# Antibody Fv mutations against a Lentilactobacillus protein co-occurring with transport systems

The target is the Lentilactobacillus protein co-occurring with transport systems: MIRAYSNSVSTAIDEIGLVQLINKKIISLTVEYPLLDKLNYYLLENNYQIKDTSYTDKVTIAVAVSEQEVDKFLEDITNLLANQFKSSIGDTEIFEVDFEK

Starting Fv, numbered sequentially along the heavy (H:) and light (L:) chains: VH: DVQLQESGPSLVKPSQTLSLTCSVTGDSVTSDYWSWIRKFPGNRLEYMGYVNYKGRTYYNPSLKSRISITRDTSKNQYYLDLNSVTTEDTATYYCANIPSSYWGQGTLVTVSA VL: DIVLTQSPATLSVTPGNSVSLSCRASQSVNRLLHWYQQKSHESPRLLIKAASSLDSGIPSRFSGSGSGTDFTLSINSVETEDFGMYFCQQMNQLPPTFGGGTKLEIK

Folding the sequences together gives this model.
């Protein structure tokens, strides 16, 4: 989906480059501390965007995931952590990403 | 439970390749991140790289094209190759998982003419 | 690379007294800062995960605190088995990096 600002800035954007808007779900993953690094490195290796991390008796990481990838993402996490996590699917948010030609 | 053990030569000549093996028992090399870490004289630790559960690798840029980490899933082992060594590569080499809850006992490798 | 600066380099203590070891990061590592102990002729031993979570089997006299750039490892009532090297490690970004270590020795 292209927003009005991408159409109106074609002359000003030639030097900045193009962006596109992508809908992502915010997925919260809660794990015990021994699994934190394993999860974090999985997210890093696969270029997932971490929105927030909270530290209580457990660790909750909020991850932005493209709507079309949510099912695959949760399947990968389930396999990676042997189902030792809890998840919740949050609201859809709009993100700007660099346009790849 | 999980045990890691390094093996390989303790002496390597400059310009040669340092090759080490880590034998893993109690877990599979396909189920975790497996690292090489070295400790220089003077107690400086350097993270060298890892091979992950799918066989993908990460290498510390400081080692650039000199390092290779591979694995053999049938032997449940993973390996370090460090090319073109110099005396500055003299260190104790450890294998470890991530987070490094399990460490091998370490093997001192001396690079000397 | 993120530089971790540990201080002091050497800390002399009489058993029974308490100590604190400092680790400072050149940029924020959030809470992804781990502490290791290494005694002579042994492999490193993980003490504390994510700034403050004790690893299994670690005595409760060890504790950790901090977030961002400033971290502390505390040992309440040091015992003779605690002497050795202590390293911090960040795992917030690649490559993971270690501090230069603090040697804890008997006074």
């Amino acid at each position: 989906m292209i927003r009005a600002y991408s159409n109106s800035v074609s002359t000003a954007i030639d030097e900045i480059g193009l962006v596109q808007l992508i809908n992502k779900k915010i997925i919260s993953l809660t794990v015990e501390y021994p699994l934190l690094d394993k999860l974090n490195y999985y997210l890093l290796e696969n270029n997932y965007q971490i929105k927030d991390t909270s530290y209580t008796d457990k660790v909750t990481i909020a991850v932005a995931v493209s709507e079309q990838e949510v099912d695959k993402f949760l399947e990968d996490i389930t396999n990676l952590l042997a189902n030792q996590f809890k998840s919740s699917i949050g609201d859809t948010e709009i993100f700007e990403v660099d346009f790849e030609k | 439970d999980v045990q890691l053990q390094e093996s390989g030569p303790s002496l390597v000549k400059p310009s040669q390749t340092l090759s080490l093996t880590c034998s893993v028992t109690g877990d599979s090399v396909t189920s975790d991140y497996w690292s090489w870490i070295r400790k220089f004289p003077g107690n400086r630790l350097e993270y060298m790289g890892y091979v992950n559960y799918k066989g993908r690798t990460y290498y510390n840029p400081s080692l650039k094209s000199r390092i290779s980490i591979t694995r053999d899933t049938s032997k449940n082992q993973y390996y370090l190759d460090l090319n073109s060594v110099t005396t500055e590569d003299t260190a104790t080499y450890y294998c470890a998982n991530i987070p490094s809850s399990y460490w091998g006992q370490g093997t001192l490798v001396t690079v000397s003419a | 690379d993120i530089v971790l600066t540990q201080s002091p380099a050497t800390l002399s203590v009489t058993p029974g007294n308490s100590v604190s070891l400092s680790c400072r990061a050149s940029q924020s590592v959030n809470r992804l800062l781990h502490w290791y102990q290494q005694k002579s002729h042994e492999s490193p031993r993980l003490l504390i995960k994510a700034a403050s979570s004790l690893d299994s089997g670690i005595p409760s006299r060890f504790s950790g605190s901090g977030s961002g750039t400033d971290f502390t490892l505390s040992i309440n009532s040091v015992e003779t088995e605690d002497f050795g090297m202590y390293f911090c490690q960040q795992m917030n970004q690649l490559p993971p990096t270690f501090g230069g270590g603090t040697k804890l020795e008997i006074k």

All structures here are computed, and every effect on binding is a judgment drawn from the predicted interface, not a measurement.

## Trial 1: L:Met91 to Pro

L:Met91, in CDR-L3, rests against target Asp37 and Tyr41. Proline is favored by the calculation and enters the baseline.

L:Pro91 keeps the Tyr41 contact and forms a backbone hydrogen bond to target Asn40. Elsewhere, L:Ala50 reaches target Tyr55, while H:Tyr50 leaves Tyr41 and H:Arg56 loses a hydrogen bond to target Glu45. The compact, rigid ring may help the loop fit this helix.

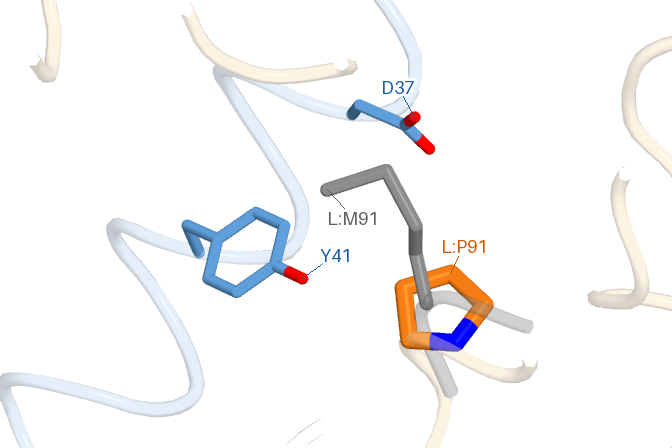
L:Met91 to Pro beside target Asp37 and Tyr41, with the old side chain gray, the new one orange and target residues blue. Here and below, any dashes link polar atoms that lie close in one sampled model; a bond that most other predictions lack is treated as absent in the text.

## Trial 2: H:Asn52 to Ser

H:Asn52, in CDR-H2, hydrogen-bonds to target Glu45. Serine leaves predicted affinity about the same and is not kept.

The shorter side chain only grazes Glu45, and H:Tyr50 loses its own bond to that carboxylate while regaining target Tyr41. These particular hydrogen bonds appear dispensable, or the recovered packing offsets them.

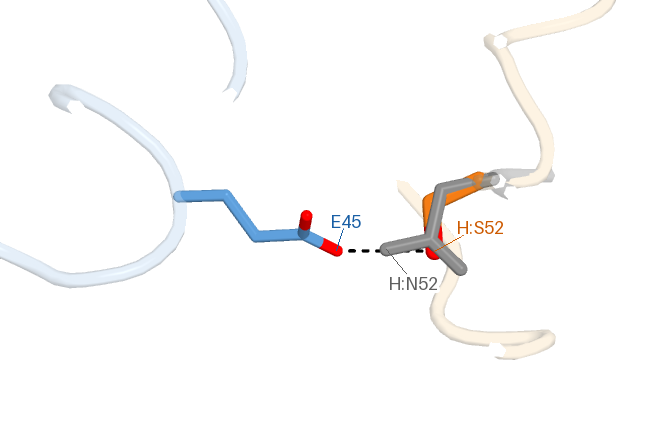
H:Asn52 to Ser, with target Glu45.

## Trial 3: H:Asp32 to Glu

In CDR-H1, H:Asp32 makes only marginal contact with target Lys38. The calculation is indifferent to glutamate, so the baseline stands.

The longer side chain forms a salt bridge with Lys38, perhaps worth no more than the cost of desolvating and ordering the pair.

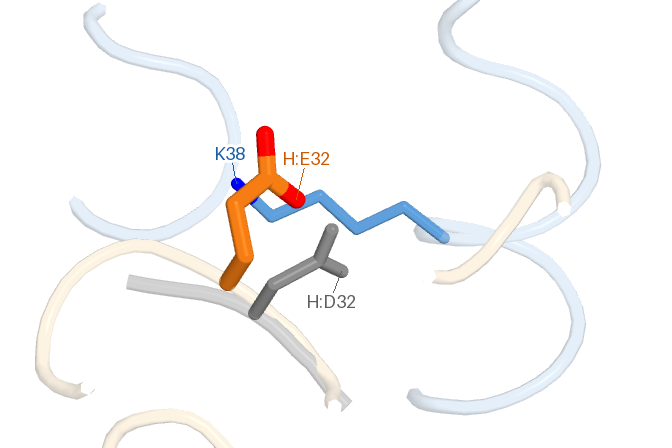
H:Asp32 to Glu, with target Lys38.

## Trial 4: L:Ser53 to Tyr

L:Ser53, in CDR-L2, lies against target Tyr33. The mutation is expected to enhance affinity and is carried forward.

L:Tyr53 has the same partner, and H:Tyr50 regains contact with target Tyr41. An aromatic ring probably covers target Tyr33 more fully than a small serine can.

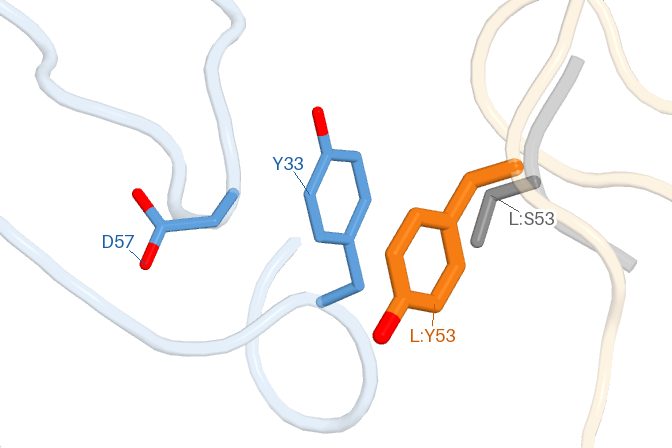
L:Ser53 to Tyr, with target Tyr33 and Asp57.

## Trial 5: L:Leu32 to Thr

L:Leu32, in CDR-L1, packs against target Leu36 and Asn40. Threonine is strongly disfavored by the calculation, and leucine stays.

L:Thr32 loses both contacts and merely brushes target Asp37 and Tyr55. Although L:Pro91 picks up Asp37, L:Lys49 loses its hydrogen bond to the backbone of target Tyr33. Threonine is likely too short and polar to cover Leu36.

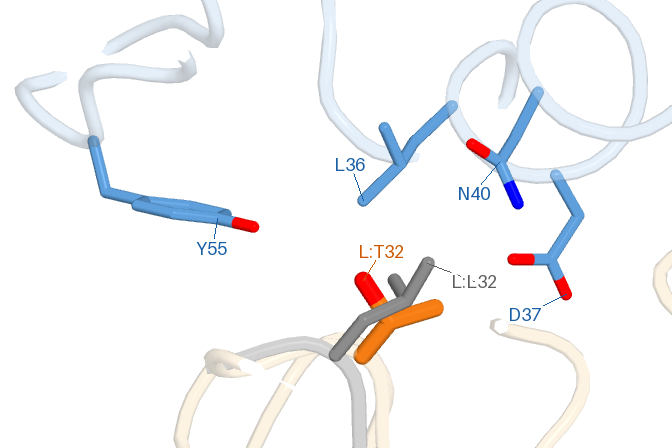
L:Leu32 to Thr, with target Leu36, Asp37, Asn40 and Tyr55.

## Trial 6: H:Arg56 to Asn

In the baseline, H:Arg56 of CDR-H2 lies along target Glu45, forms a salt bridge with it and hydrogen-bonds to target Asn46. Asparagine is expected to reduce affinity sharply and is dropped.

Only a glancing contact with Glu45 remains. This end of the helix seems to call for arginine's reach and positive charge, both of which asparagine lacks.

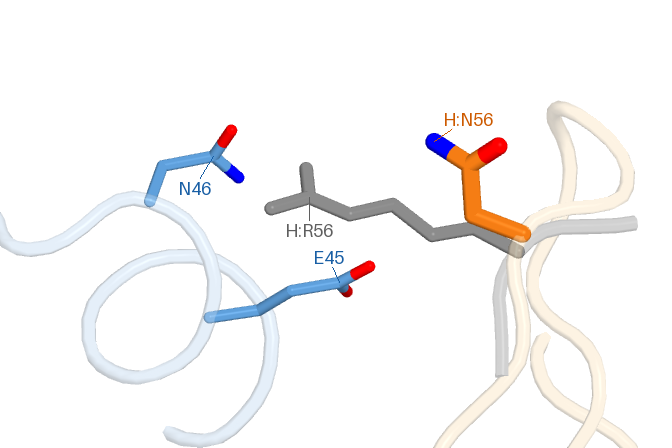
H:Arg56 to Asn, with target Glu45 and Asn46.

## Trial 7: H:Pro99 to Ser

H:Pro99, in CDR-H3, sits against target Asp37. The calculation favors serine, which joins the baseline.

H:Ser99 still touches Asp37. Neighboring H:Ile98 gains contact with target Lys38, while L:Leu32 loses target Asn40. Removing proline's backbone constraint may let the loop settle more comfortably against the helix.

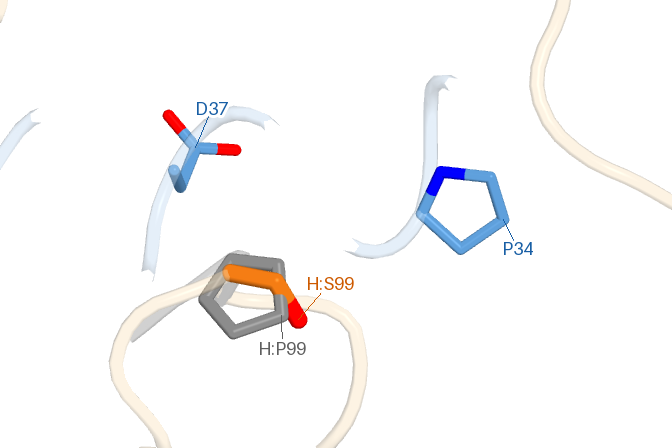
H:Pro99 to Ser, with target Pro34 and Asp37.

## Trial 8: H:Ile98 to Leu

H:Ile98, in CDR-H3, nestles among target Asp37, Lys38 and Tyr41. Its isomer leucine is disfavored by the calculation and is not adopted.

H:Leu98 retains only Tyr41, and H:Tyr50 loses contact with that ring. Since the volume is unchanged, shape is the likely cause: branching close to the backbone may fill this site better.

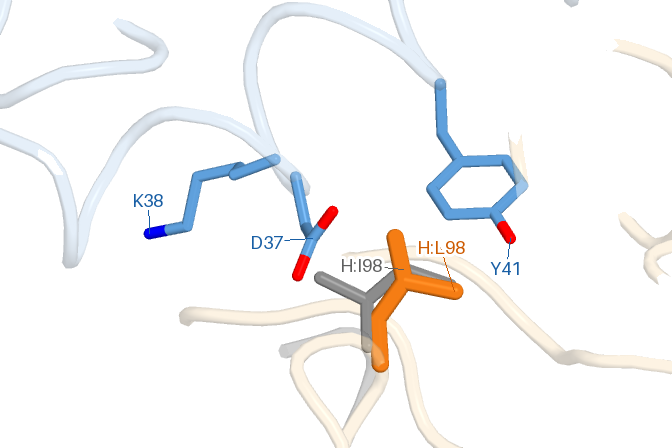
H:Ile98 to Leu, with target Asp37, Lys38 and Tyr41.

## Trial 9: L:Asn30 to Ser

L:Asn30, in CDR-L1, has no consistent partner on the target. No real change in affinity is expected from serine, and asparagine remains.

L:Ser30 just skims target Tyr55, suggesting a peripheral position where either small polar residue serves.

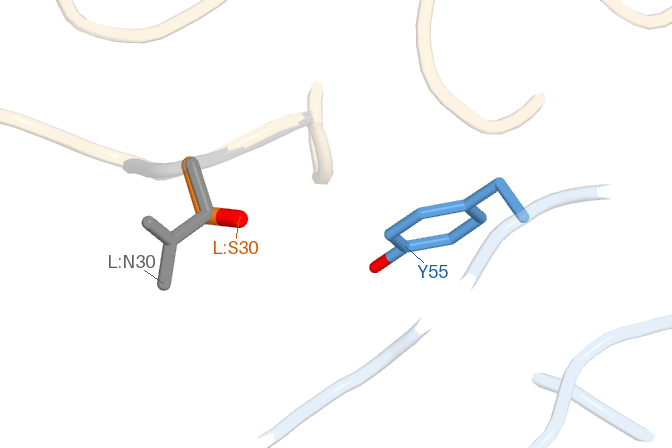
L:Asn30 to Ser, with target Tyr55.

## Trial 10: H:Ile98 to Val

This mutation trims a carbon from H:Ile98, which touches target Asp37, Lys38 and Tyr41. Valine is neither favored nor disfavored by the calculation, so isoleucine stays.

H:Val98 gives up Lys38 but holds Asp37 and Tyr41. Valine shares the beta branch that leucine lacks, which suggests that this shape and the Asp37 contact matter more than reaching Lys38.

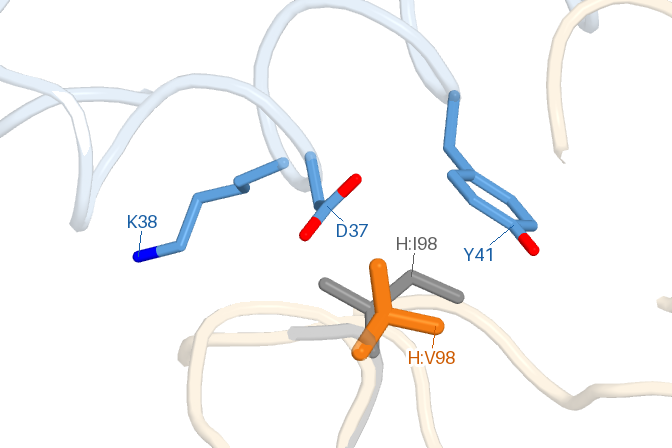
H:Ile98 to Val, with target Asp37, Lys38 and Tyr41.

## Trial 11: H:Tyr50 to Trp

H:Tyr50, in CDR-H2, leans on target Tyr41 and Glu45 and hydrogen-bonds to the latter. Predicted affinity holds level with tryptophan, leaving the baseline unchanged.

The indole keeps both packing contacts without the hydrogen bond. L:Gln89 gains a hydrogen bond to Tyr41 as H:Tyr33 loses contact with it, so gains and losses may cancel.

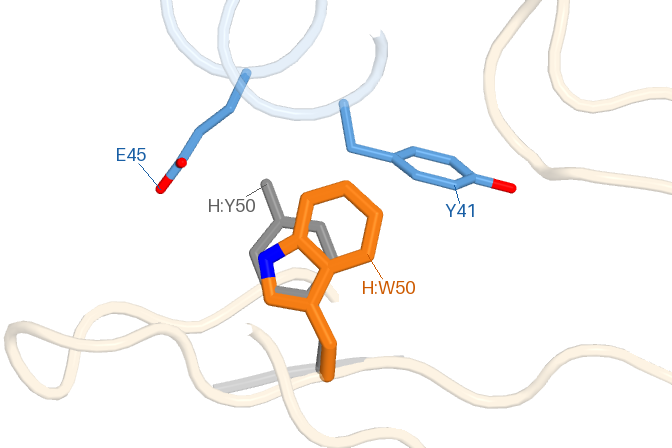
H:Tyr50 to Trp, with target Tyr41 and Glu45.

## Trial 12: L:Arg31 to Ile

L:Arg31, in CDR-L1, rests on Tyr55 in a target strand. Isoleucine is expected to reduce affinity and is set aside.

L:Ile31 also rests on Tyr55, so the contacts do not explain the result. Arginine's flat, charged end may suit an aromatic ring better.

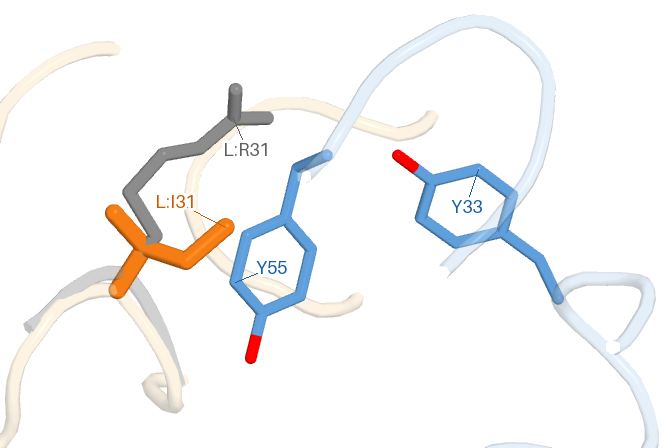
L:Arg31 to Ile, with target Tyr33 and Tyr55.

## Trial 13: H:Ser31 to Leu

H:Ser31, in CDR-H1, hydrogen-bonds through its backbone to target Lys38. The calculation shows no preference for leucine over serine, which is retained.

The bond persists with H:Leu31. Because the main chain supplies it, the side chain probably matters little.

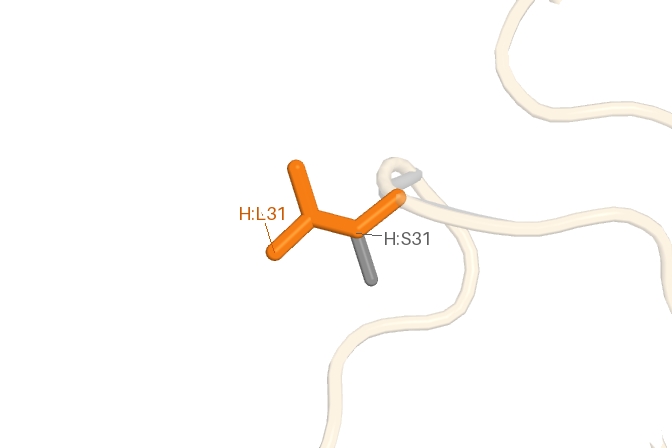
H:Ser31 to Leu, with no target residue near enough to be drawn.

## Trial 14: H:Ser99 to Ala

Alanine removes the hydroxyl from H:Ser99, which contacts target Asp37. Affinity is expected to stay much the same, and the baseline keeps serine.

H:Ala99 only lightly touches target Pro34 and Asp37. The earlier gain here therefore seems to come from losing proline more than from adding a hydroxyl.

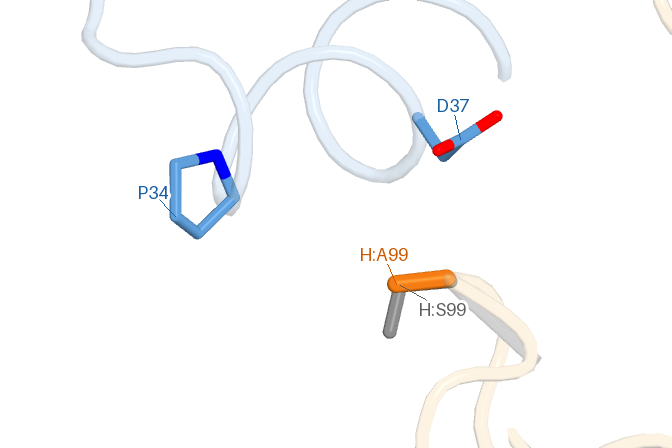
H:Ser99 to Ala, with target Pro34 and Asp37.

## Trial 15: L:Pro96 to Leu

L:Pro96, in CDR-L3, abuts target Tyr41. The calculation disfavors leucine, so proline remains.

L:Leu96 still meets Tyr41, and H:Tyr33 gains a hydrogen bond to the backbone of target Tyr42. However, H:Tyr50 loses Tyr41 and L:Leu94 loses target Leu44. The bulkier residue may disturb its neighbors' packing.

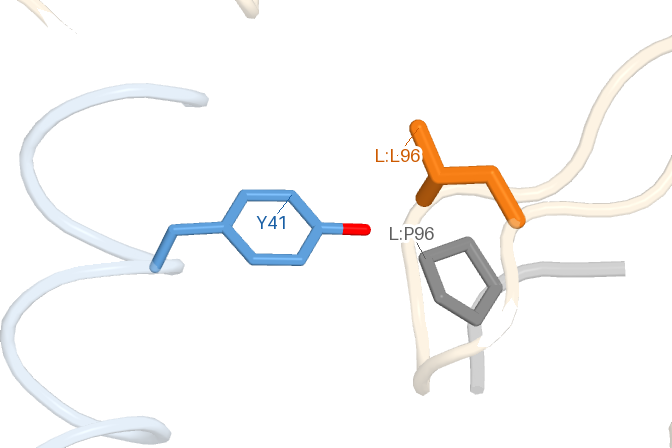
L:Pro96 to Leu, with target Tyr41.

## Trial 16: H:Tyr33 to Asp

H:Tyr33, in CDR-H1, spans target Lys38, Tyr41, Tyr42 and Glu45, hydrogen-bonding to the last. A large reduction in affinity is expected with aspartate, which is discarded.

H:Asp33 reaches only Lys38, and H:Ile98 loses target Asp37. The likely cost is the lost aromatic surface and hydrogen bond, perhaps compounded by a negative charge near Glu45.

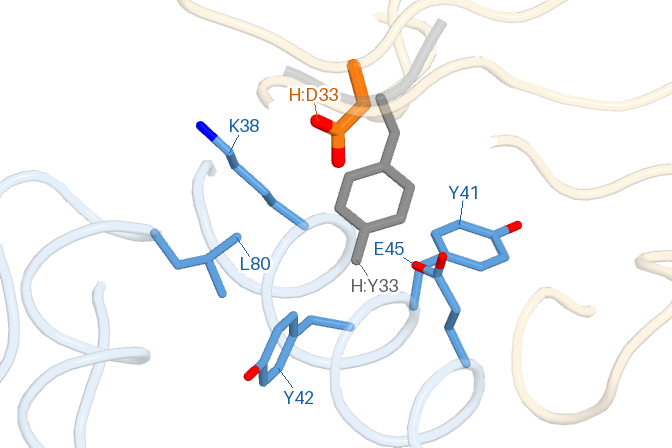
H:Tyr33 to Asp, with target Lys38, Tyr41, Tyr42, Glu45 and Leu80.

## Trial 17: L:Pro91 to Leu

L:Pro91 touches target Tyr41 and bonds through its backbone to target Asn40. Leucine is disfavored by the calculation and is not carried forward.

Both interactions survive, and H:Tyr53 even gains target Tyr42, so the contacts leave the decline unexplained. Proline's advantage over both methionine and leucine points to its compactness or backbone restraint.

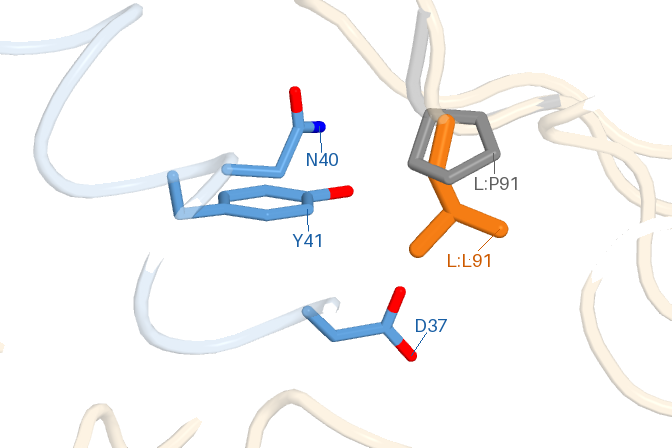
L:Pro91 to Leu, with target Asp37, Asn40 and Tyr41.

## L:Met91 to Pro, L:Ser53 to Tyr and H:Pro99 to Ser together

The best design combines these three mutations. The calculation strongly favors it over the starting Fv, and its interface is predicted with confidence.

Final sequence: VH: DVQLQESGPSLVKPSQTLSLTCSVTGDSVTSDYWSWIRKFPGNRLEYMGYVNYKGRTYYNPSLKSRISITRDTSKNQYYLDLNSVTTEDTATYYCANISSSYWGQGTLVTVSA VL: DIVLTQSPATLSVTPGNSVSLSCRASQSVNRLLHWYQQKSHESPRLLIKAASYLDSGIPSRFSGSGSGTDFTLSINSVETEDFGMYFCQQPNQLPPTFGGGTKLEIK

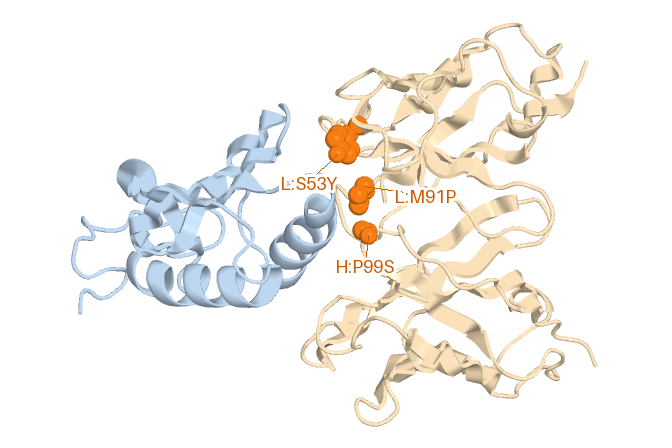
The whole final complex, with the target pale blue, the binder pale orange and the mutated side chains as orange spheres.

## What the target wants from a binder

The predictions favor close packing along the target helix from Tyr33 to Asn46. Around target Tyr41, they prefer tyrosine at H:33, an aromatic ring at H:50, beta-branched isoleucine or valine at H:98, and prolines at L:91 and L:96. Target Glu45 suits the long, positive H:Arg56, and target Leu36 the hydrophobic L:Leu32. L:Tyr53 is favored against target Tyr33, L:Arg31 against target Tyr55, and serine or alanine at H:99. L:His34 and L:Lys49 give target Asp37 polar partners, though neither is varied here.

Above all, the predictions argue against short polar replacements for H:Tyr33, H:Arg56 or L:Leu32. They also disfavor leucine at H:98, L:91 or L:96, and isoleucine at L:31. The mutations tried at H:31, H:32, H:52 and L:30 make little predicted difference, even when one adds a salt bridge.